The starting design was a 92-residue minibinder that laid two helices against a bacterial Lcl C-terminal domain-containing protein.

Target sequence: MWAKTDTMNDMGKWVNYMESLDYIRELNDKKFANHDNWRLPSKDELSTFYDESFANTDKFGKRVHIAGCFPSGCGLSMVAQLISGRPRTWVLSLRDGQFSQPDGLWTIAESARAVRTINK

Starting design: SMEERILKAILSAIEDENFDARSEADAYRERLWQLQRAGASPAAIARVRRILRRLRRRQLRLRDLYNDTMELLRRAERRRAAASGGGGSSSQ

A model of the two together, with the target as the first chain:
């Protein structure tokens, strides 16, 4: 289950990886949407969120390729969990579907969206 | 409002500059990895690292400007919303 809003919707600013972890902690502390198991997505989960045919927009009219059921005005990227055993993370660009792998603690101008595993 | 339109245009331009800088940094990060695999000279590696540091500094400046400009936009939006609600409440 994907959170309805991201850090751009909720905070109106770009964040780095460490700030994205703080955001996740805050969602869990306040039990956002009555859940406390929010996390950053895996790379594979990010791949499912982007589709070239999706036509959403950011706050300034730029195309963001996520499903239209999500609120507009979202960020242009998504930060993933750290790569196992490395100080790096995946970042997905929602403008063009390209992944980058910056040094994780040195990410600069990103957005984050929480995901959770649904319990039956 | 004119202020909100100007701020949005500035923010959109910052987004494009950051996208370009990010794309360039990704390319140089790939080149650095290739040089390291190949056992390239310390001088060649240092040149690419200097470029990456310069790009990082540019992105940090763009991030700070973006976040500051977004705060200005949020304040302008709040002022507009308050004026609309306040105007209706202030009828004579």
């Amino acid at each position: 289950m994907w959170a309805k809003t991201d850090t751009m919707n909720d905070m109106g600013k770009w964040v780095n990886y460490m700030e994205s972890l703080d955001y996740i902690r805050e969602l869990n502390d306040k039990k956002f949407a009555n859940h406390d198991n929010w996390r950053l997505p895996s790379k594979d989960e990010l791949s499912t969120f982007y589709d070239e045919s999706f036509a959403n927009t950011d706050k300034f009219g730029k195309r963001v390729h996520i499903a239209g059921c999500f609120p507009s005005g979202c960020g242009l990227s998504m930060v993933a969990q750290l790569i196992s055993g490395r100080p790096r993370t995946w970042v997905l660009s929602l403008r063009d579907g390209q992944f980058s792998q910056p040094d994780g603690l040195w990410t600069i101008a990103e957005s984050a969206r929480a995901v959770r595993t649904i319990n039956k | 409002s004119m202020e909100e339109r100007i701020l949005k245009a500035i923010l959109s331009a910052i987004e494009d500059e950051n996208f370009d800088a990010r794309s360039e940094a990704d390319a140089y990060r790939e080149r650095l990895w290739q040089l390291q695999r190949a056992g390239a000279s310390p001088a060649a590696i240092a040149r690419v690292r200097r470029i990456l540091r310069r790009l990082r500094r540019r992105q940090l400046r763009l991030r700070d400007l973006y976040n500051d400009t977004m705060e200005l936009l949020r304040r302008a939006e709040r002022r507009r919303a308050a004026a609309s609600g306040g105007g209706g409440s202030s009828s004579q």

Both helices touched the target's Trp14 and Phe60. The first also formed salt bridges with target Lys62, Arg95 and Glu110, and the second with target Glu19. All structures and binding effects here were computed, not measured, and may be mistaken. Each trial edited the binder and was compared with the reference, the best design up to that point.

Trial 1 put phenylalanine in place of Glu15, which had paired with target Lys62 and touched Phe60 and Leu76, and valine in place of Leu60, which had no steady contact. The design was predicted to bind much more weakly. Phe15 lay against target Trp14, Phe60 and Leu76, and Val60 reached Thr107. The added nonpolar contact probably could not repay the lost salt bridge.

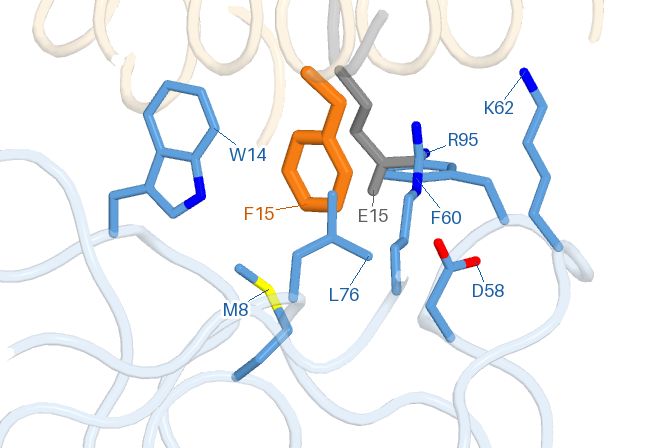
Phenylalanine in place of Glu15 near target Trp14, Phe60 and Lys62, with the old side chain gray, the new orange and the target's residues blue. Throughout, dashed lines are the polar contacts of just the one model drawn; a bond that most other predictions lack is treated as absent in the text.

Trial 2 placed tyrosine at Asp16, a salt-bridge partner of target Lys62 and Arg95, and lysine at Phe19, which had rested on target Arg95 and Asp96. The pair was computed to be strongly unfavorable. Tyr16 found no steady partner, and Lys19 only grazed Asp96. Removing an acid and adding a base likely suited this positively charged patch poorly.

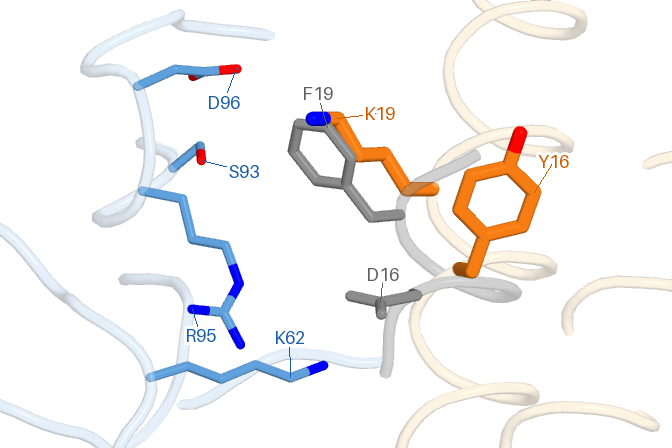
Tyrosine in place of Asp16 and lysine in place of Phe19, with target Lys62, Arg95 and Asp96.

In trial 3, threonine took the place of Arg56, which had no steady contact, and phenylalanine that of Tyr66, which had packed against target Met8, Trp14 and Phe60. This design was predicted to bind more tightly and became the reference. Phe66 kept all three contacts, while Thr56 brushed target Asp103 and Thr107. Shedding a hydroxyl may have suited the nonpolar cluster, though either edit could have supplied the gain.

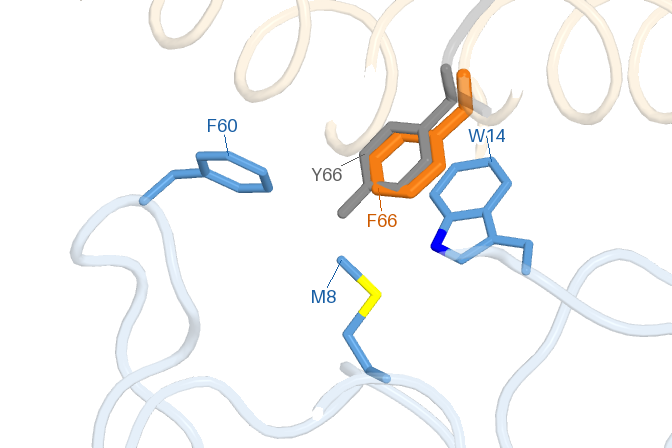
Phenylalanine in place of Tyr66, with target Met8, Trp14 and Phe60.

Trial 4 tried glutamine in place of Phe19 and asparagine in place of Phe66, the rings lying on target Arg95 and Asp96 and on Met8, Trp14 and Phe60, respectively. A far weaker binder was expected. No reliable bound arrangement emerged, so new contacts could not be read. Smaller polar amides presumably could not replace the two rings' packing.

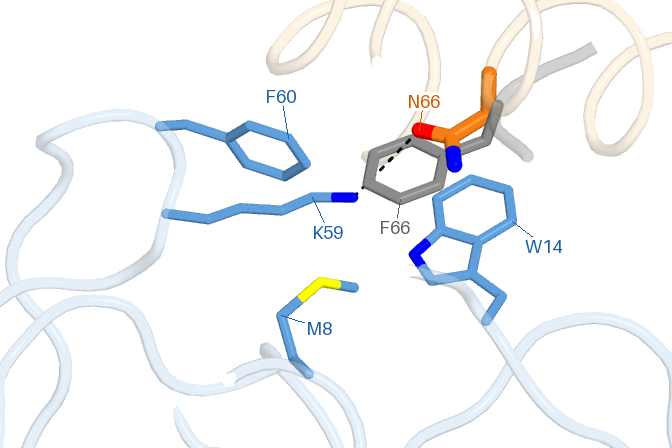
Asparagine in place of Phe66, with target Met8, Trp14 and Phe60.

Trial 5 introduced lysine in place of Arg63, which in the reference touched target Trp14 and Ala109, and asparagine in place of Ser91, a loop residue without steady contact. The edits were computed to be favorable, and both were carried forward in the new reference. Lys63 kept those contacts, added target Val15 and formed a salt bridge with Glu19, while Asn91 made no lasting contact. The slimmer lysine may have fitted better, although it was not tested alone.

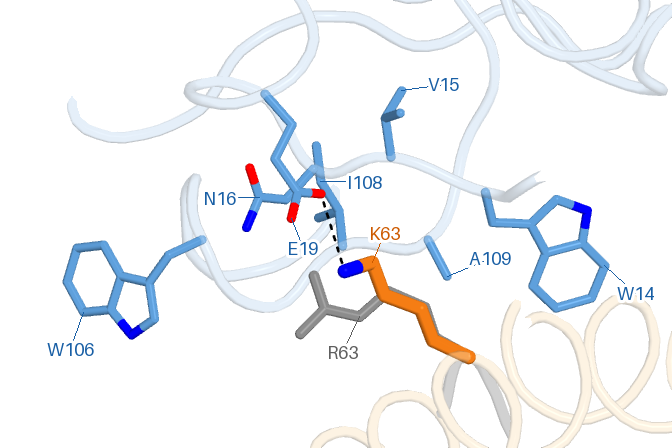
Lysine in place of Arg63, with target Trp14, Val15, Glu19 and Ala109.

Trial 6 set alanine in place of Leu11, a neighbor of target Phe60, and histidine in place of Glu15, the partner of target Lys62. Predicted binding was much weaker. Ala11 still touched Phe60, and His15 met target Trp14, Phe60 and Leu76. However, Lys62 lost both that salt bridge and its hydrogen bonds to binder Ser12, a plausible source of the penalty.

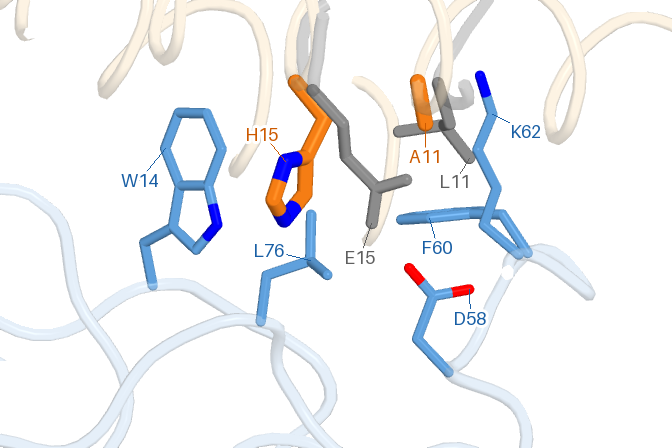
Alanine in place of Leu11 and histidine in place of Glu15, with target Trp14, Phe60 and Lys62.

Trial 7 combined valine in place of Phe66, from the nonpolar cluster, with serine in place of Arg74, which had hydrogen-bonded to the backbone of target Met11 and Gly12. The result was expected to be a much weaker binder. Val66 reached only target Trp14, and Ser74 held no steady contact. Both replacements seemed too short to do the old jobs.

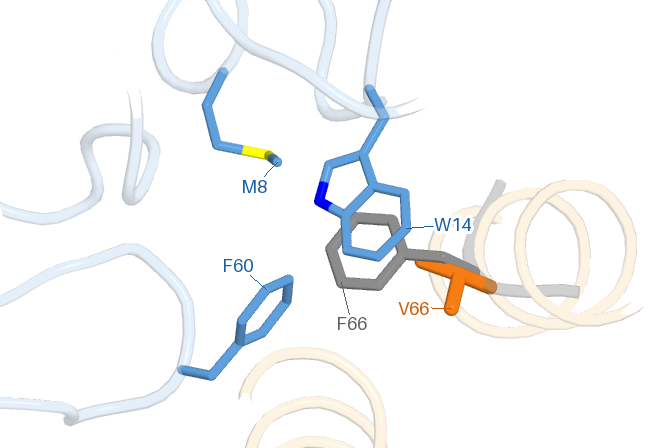
Valine in place of Phe66, with target Met8, Trp14 and Phe60.

In trial 8, isoleucine replaced both Leu62, which had skimmed target Trp14, and Lys63, which had paired with target Glu19. The computed effect was highly unfavorable. Both isoleucines packed against Trp14, but position 63 lost target Val15 and the salt bridge. Charge and reach may have mattered more there than hydrophobicity, and β-branched residues also tend to suit helices less well.

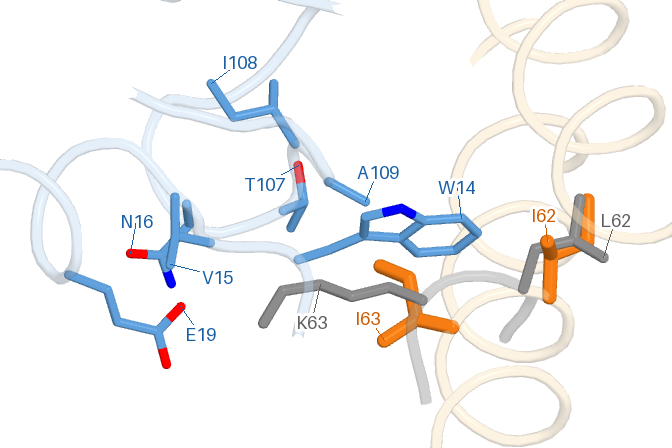
Isoleucine in place of Leu62 and Lys63, with target Trp14, Val15, Glu19 and Ala109.

Trial 9 used serine in place of Asp26, a hydrogen-bond partner of target Ser100, and leucine in place of Phe66, which had spanned target Met8, Trp14 and Phe60. It was predicted to bind far more weakly. Ser26 bonded to the backbone of target Gln101 instead, and Leu66 retained only Trp14. Like valine, leucine apparently could not bridge the cluster as a flat ring did.

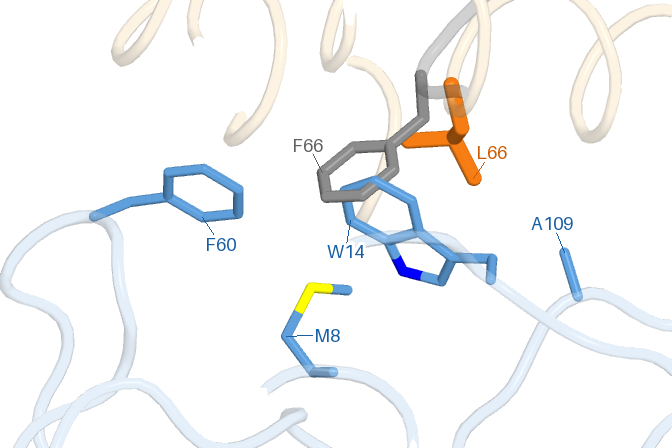
Leucine in place of Phe66, with target Met8, Trp14 and Phe60.

Trial 10 brought tryptophan in place of Leu11, beside target Phe60, and phenylalanine in place of Arg29, which had touched target Pro102 and paired with Asp103, close to Arg88. These edits were computed to be very unfavorable. Trp11 stayed on Phe60, and Phe29 lay against Asp103 with no charge to offer. Binder Thr56 and Leu60 also left target Thr107, so a shifted fit may have compounded the lost salt bridge.

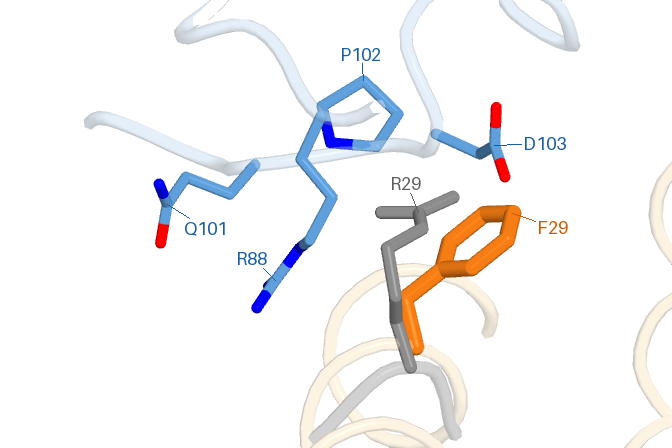
Phenylalanine in place of Arg29, with target Arg88, Pro102 and Asp103 and the old binder laid onto the new pose.

Trial 11 placed glutamine at Lys63, the partner of target Glu19, and phenylalanine at Arg74, which had bonded to the target's backbone. The design was expected to be a weaker binder. Gln63 kept target Trp14 and Ala109 but lost Val15 and Glu19, while Phe74 merely rested on Gly12. Each site preserved some packing but gave up a polar interaction, which probably explained the decline.

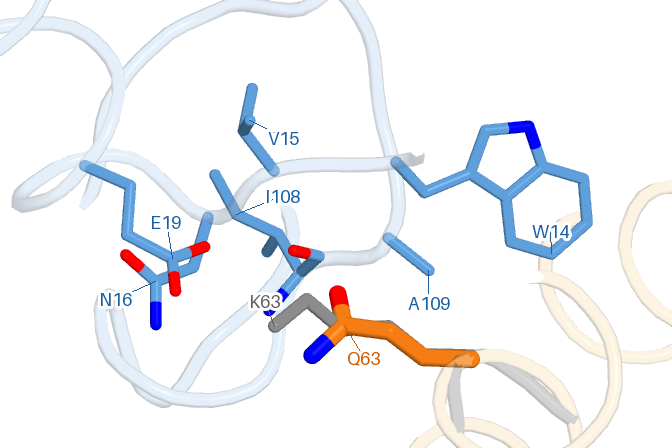
Glutamine in place of Lys63, with target Trp14, Val15, Glu19 and Ala109.

Trial 12 had proline in place of Leu52, which had lightly touched target Asp103, and leucine in place of Met70, which had contacted target Met8, Gly12, Lys59 and Phe60. Much weaker binding was predicted. Pro52 made no steady contact, and Leu70 kept only Gly12 and Phe60. Proline may have disturbed the second helix, and leucine may have lacked methionine's flexible reach.

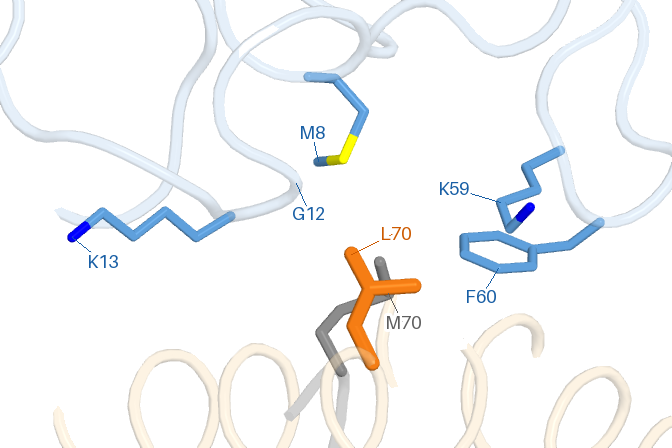
Leucine in place of Met70, with target Met8, Gly12, Lys59 and Phe60.

Trial 13 paired lysine in place of Leu11, which had packed on target Phe60, with serine in place of Asp26, which had bonded to target Ser100. The combination was computed to be strongly unfavorable. Lys11 left Phe60 for a salt bridge with target Asp58, and Ser26 scarcely reached Ser100. Binder Glu15 meanwhile lost its bridge to target Lys62, so the new ion pair seemed to come at the expense of existing contacts.

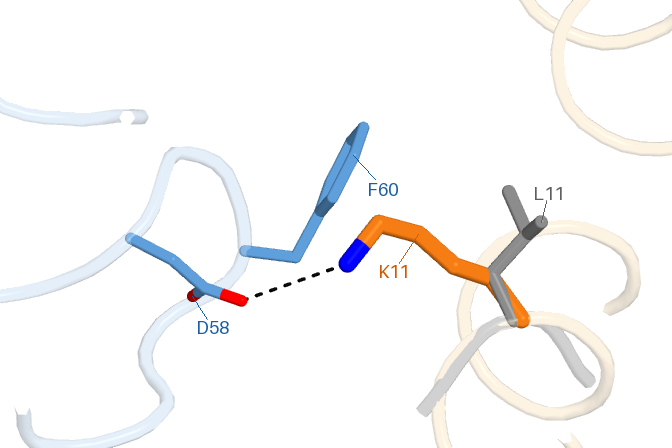
Lysine in place of Leu11, with target Asp58 and Phe60.

In trial 14, asparagine stood in place of Glu15, which had touched target Trp14, Phe60, Lys62 and Leu76, and tyrosine in place of Leu73, which had grazed target Lys59 and Phe60. This was expected to be a far weaker binder. Tyr73 settled against Lys59, but Asn15 retained only Trp14, and binder Ser12 lost its bonds to Lys62. Asparagine probably lacked both the length and the charge for this site.

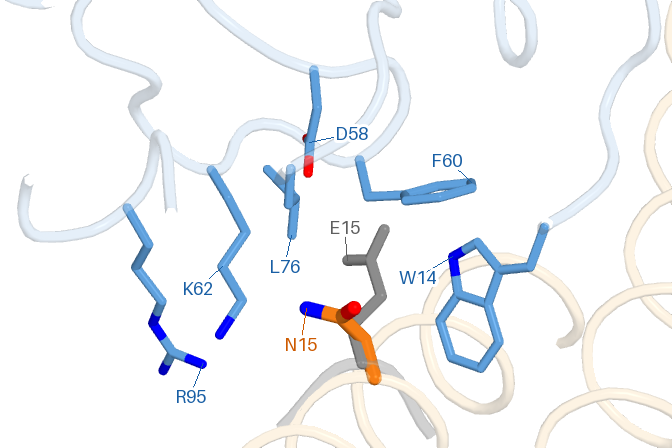
Asparagine in place of Glu15, with target Trp14, Phe60, Lys62 and Leu76.

Trial 15 put tryptophan in place of both Asp16, the partner of target Lys62 and Arg95, and Asn18, which had lain against target Trp14. The design was predicted to bind much more weakly. Trp18 added contacts with target Ile108 and Ala109, but Trp16 held none steadily. As with tyrosine at position 16, losing both salt bridges was a likely cost.

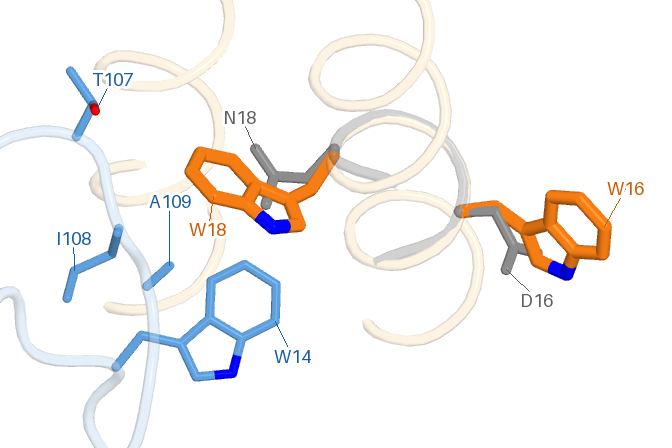
Tryptophan in place of Asp16 and Asn18, with target Trp14, Ile108 and Ala109 and the old binder laid onto the new pose.

Trial 16 tested alanine in place of Leu11, on target Phe60, with glutamine in place of Glu15, the partner of target Lys62. The edits were computed to be unfavorable. Ala11 still touched Phe60, while Gln15 kept target Trp14, Phe60 and Leu76 and hydrogen-bonded to Asp58, but lost Lys62. Only position 15 differed from trial 6, where the penalty was larger, so glutamine was better tolerated than histidine, perhaps through its glutamate-like shape and that new bond.

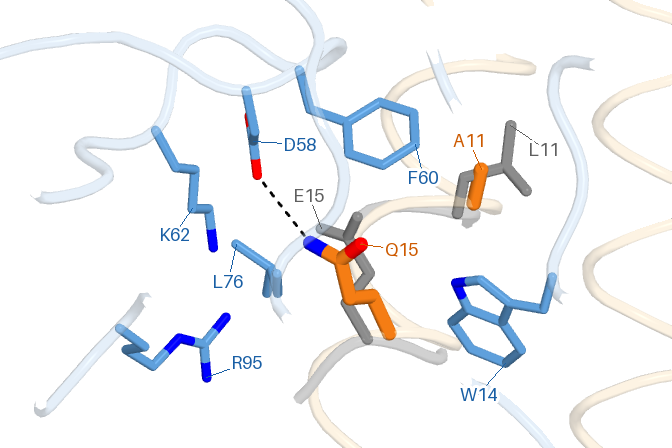
Alanine in place of Leu11 and glutamine in place of Glu15, with target Asp58, Phe60 and Lys62.

Trial 17 introduced glutamate in place of Lys8 and phenylalanine in place of Leu11, both of which had packed against target Phe60. Predicted binding was weaker. Phe11 kept that contact, Glu8 nearly lost it, and binder Glu77 lost its salt bridge with target Lys59. These small shifts did not show which edit was responsible.

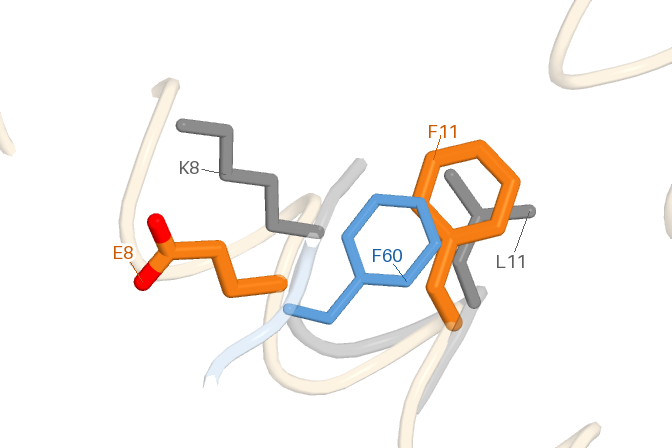
Glutamate in place of Lys8 and phenylalanine in place of Leu11, with target Phe60.

The best design overall came from trial 5 and carried Thr56, Lys63, Phe66 and Asn91. It was predicted to bind much more tightly than the start, with a confidently modelled interface.

Final design: SMEERILKAILSAIEDENFDARSEADAYRERLWQLQRAGASPAAIARVRRILRRLTRRQLRLKDLFNDTMELLRRAERRRAAASGGGGSSNQ

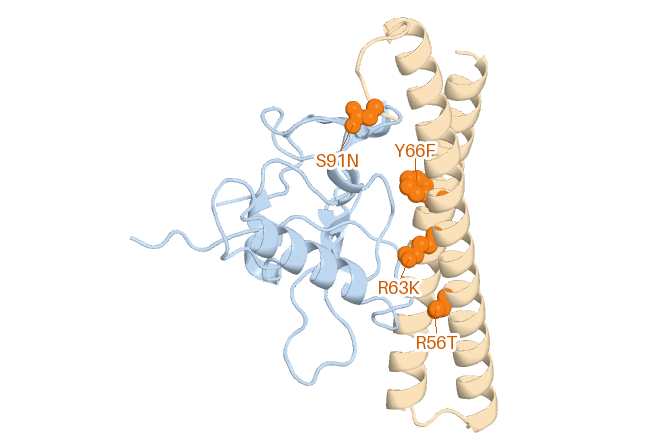
The final complex, with the target pale blue, the binder pale orange and side chains that differ from the start as orange spheres.

For this target, the predictions favored nonpolar packing around its Met8, Trp14 and Phe60, supplied by an aromatic ring at binder position 66, preferably phenylalanine, with Met70 and Leu11 alongside. They favored acids at binder positions 15 and 16 facing target Lys62 and Arg95, supported by hydrogen bonds from Ser12 and packing from Phe19. Long basic side chains suited the other anchors: binder Lys63 toward target Glu19, Arg29 toward Asp103, and Arg74 toward the backbone of Met11 and Gly12.

Because edits came in pairs, these preferences remained inferences, firmest where several variants agreed. The predictions argued against smaller nonaromatic residues at position 66, against neutralizing positions 15, 16 or 63, and against giving up an established salt bridge for extra hydrophobic bulk.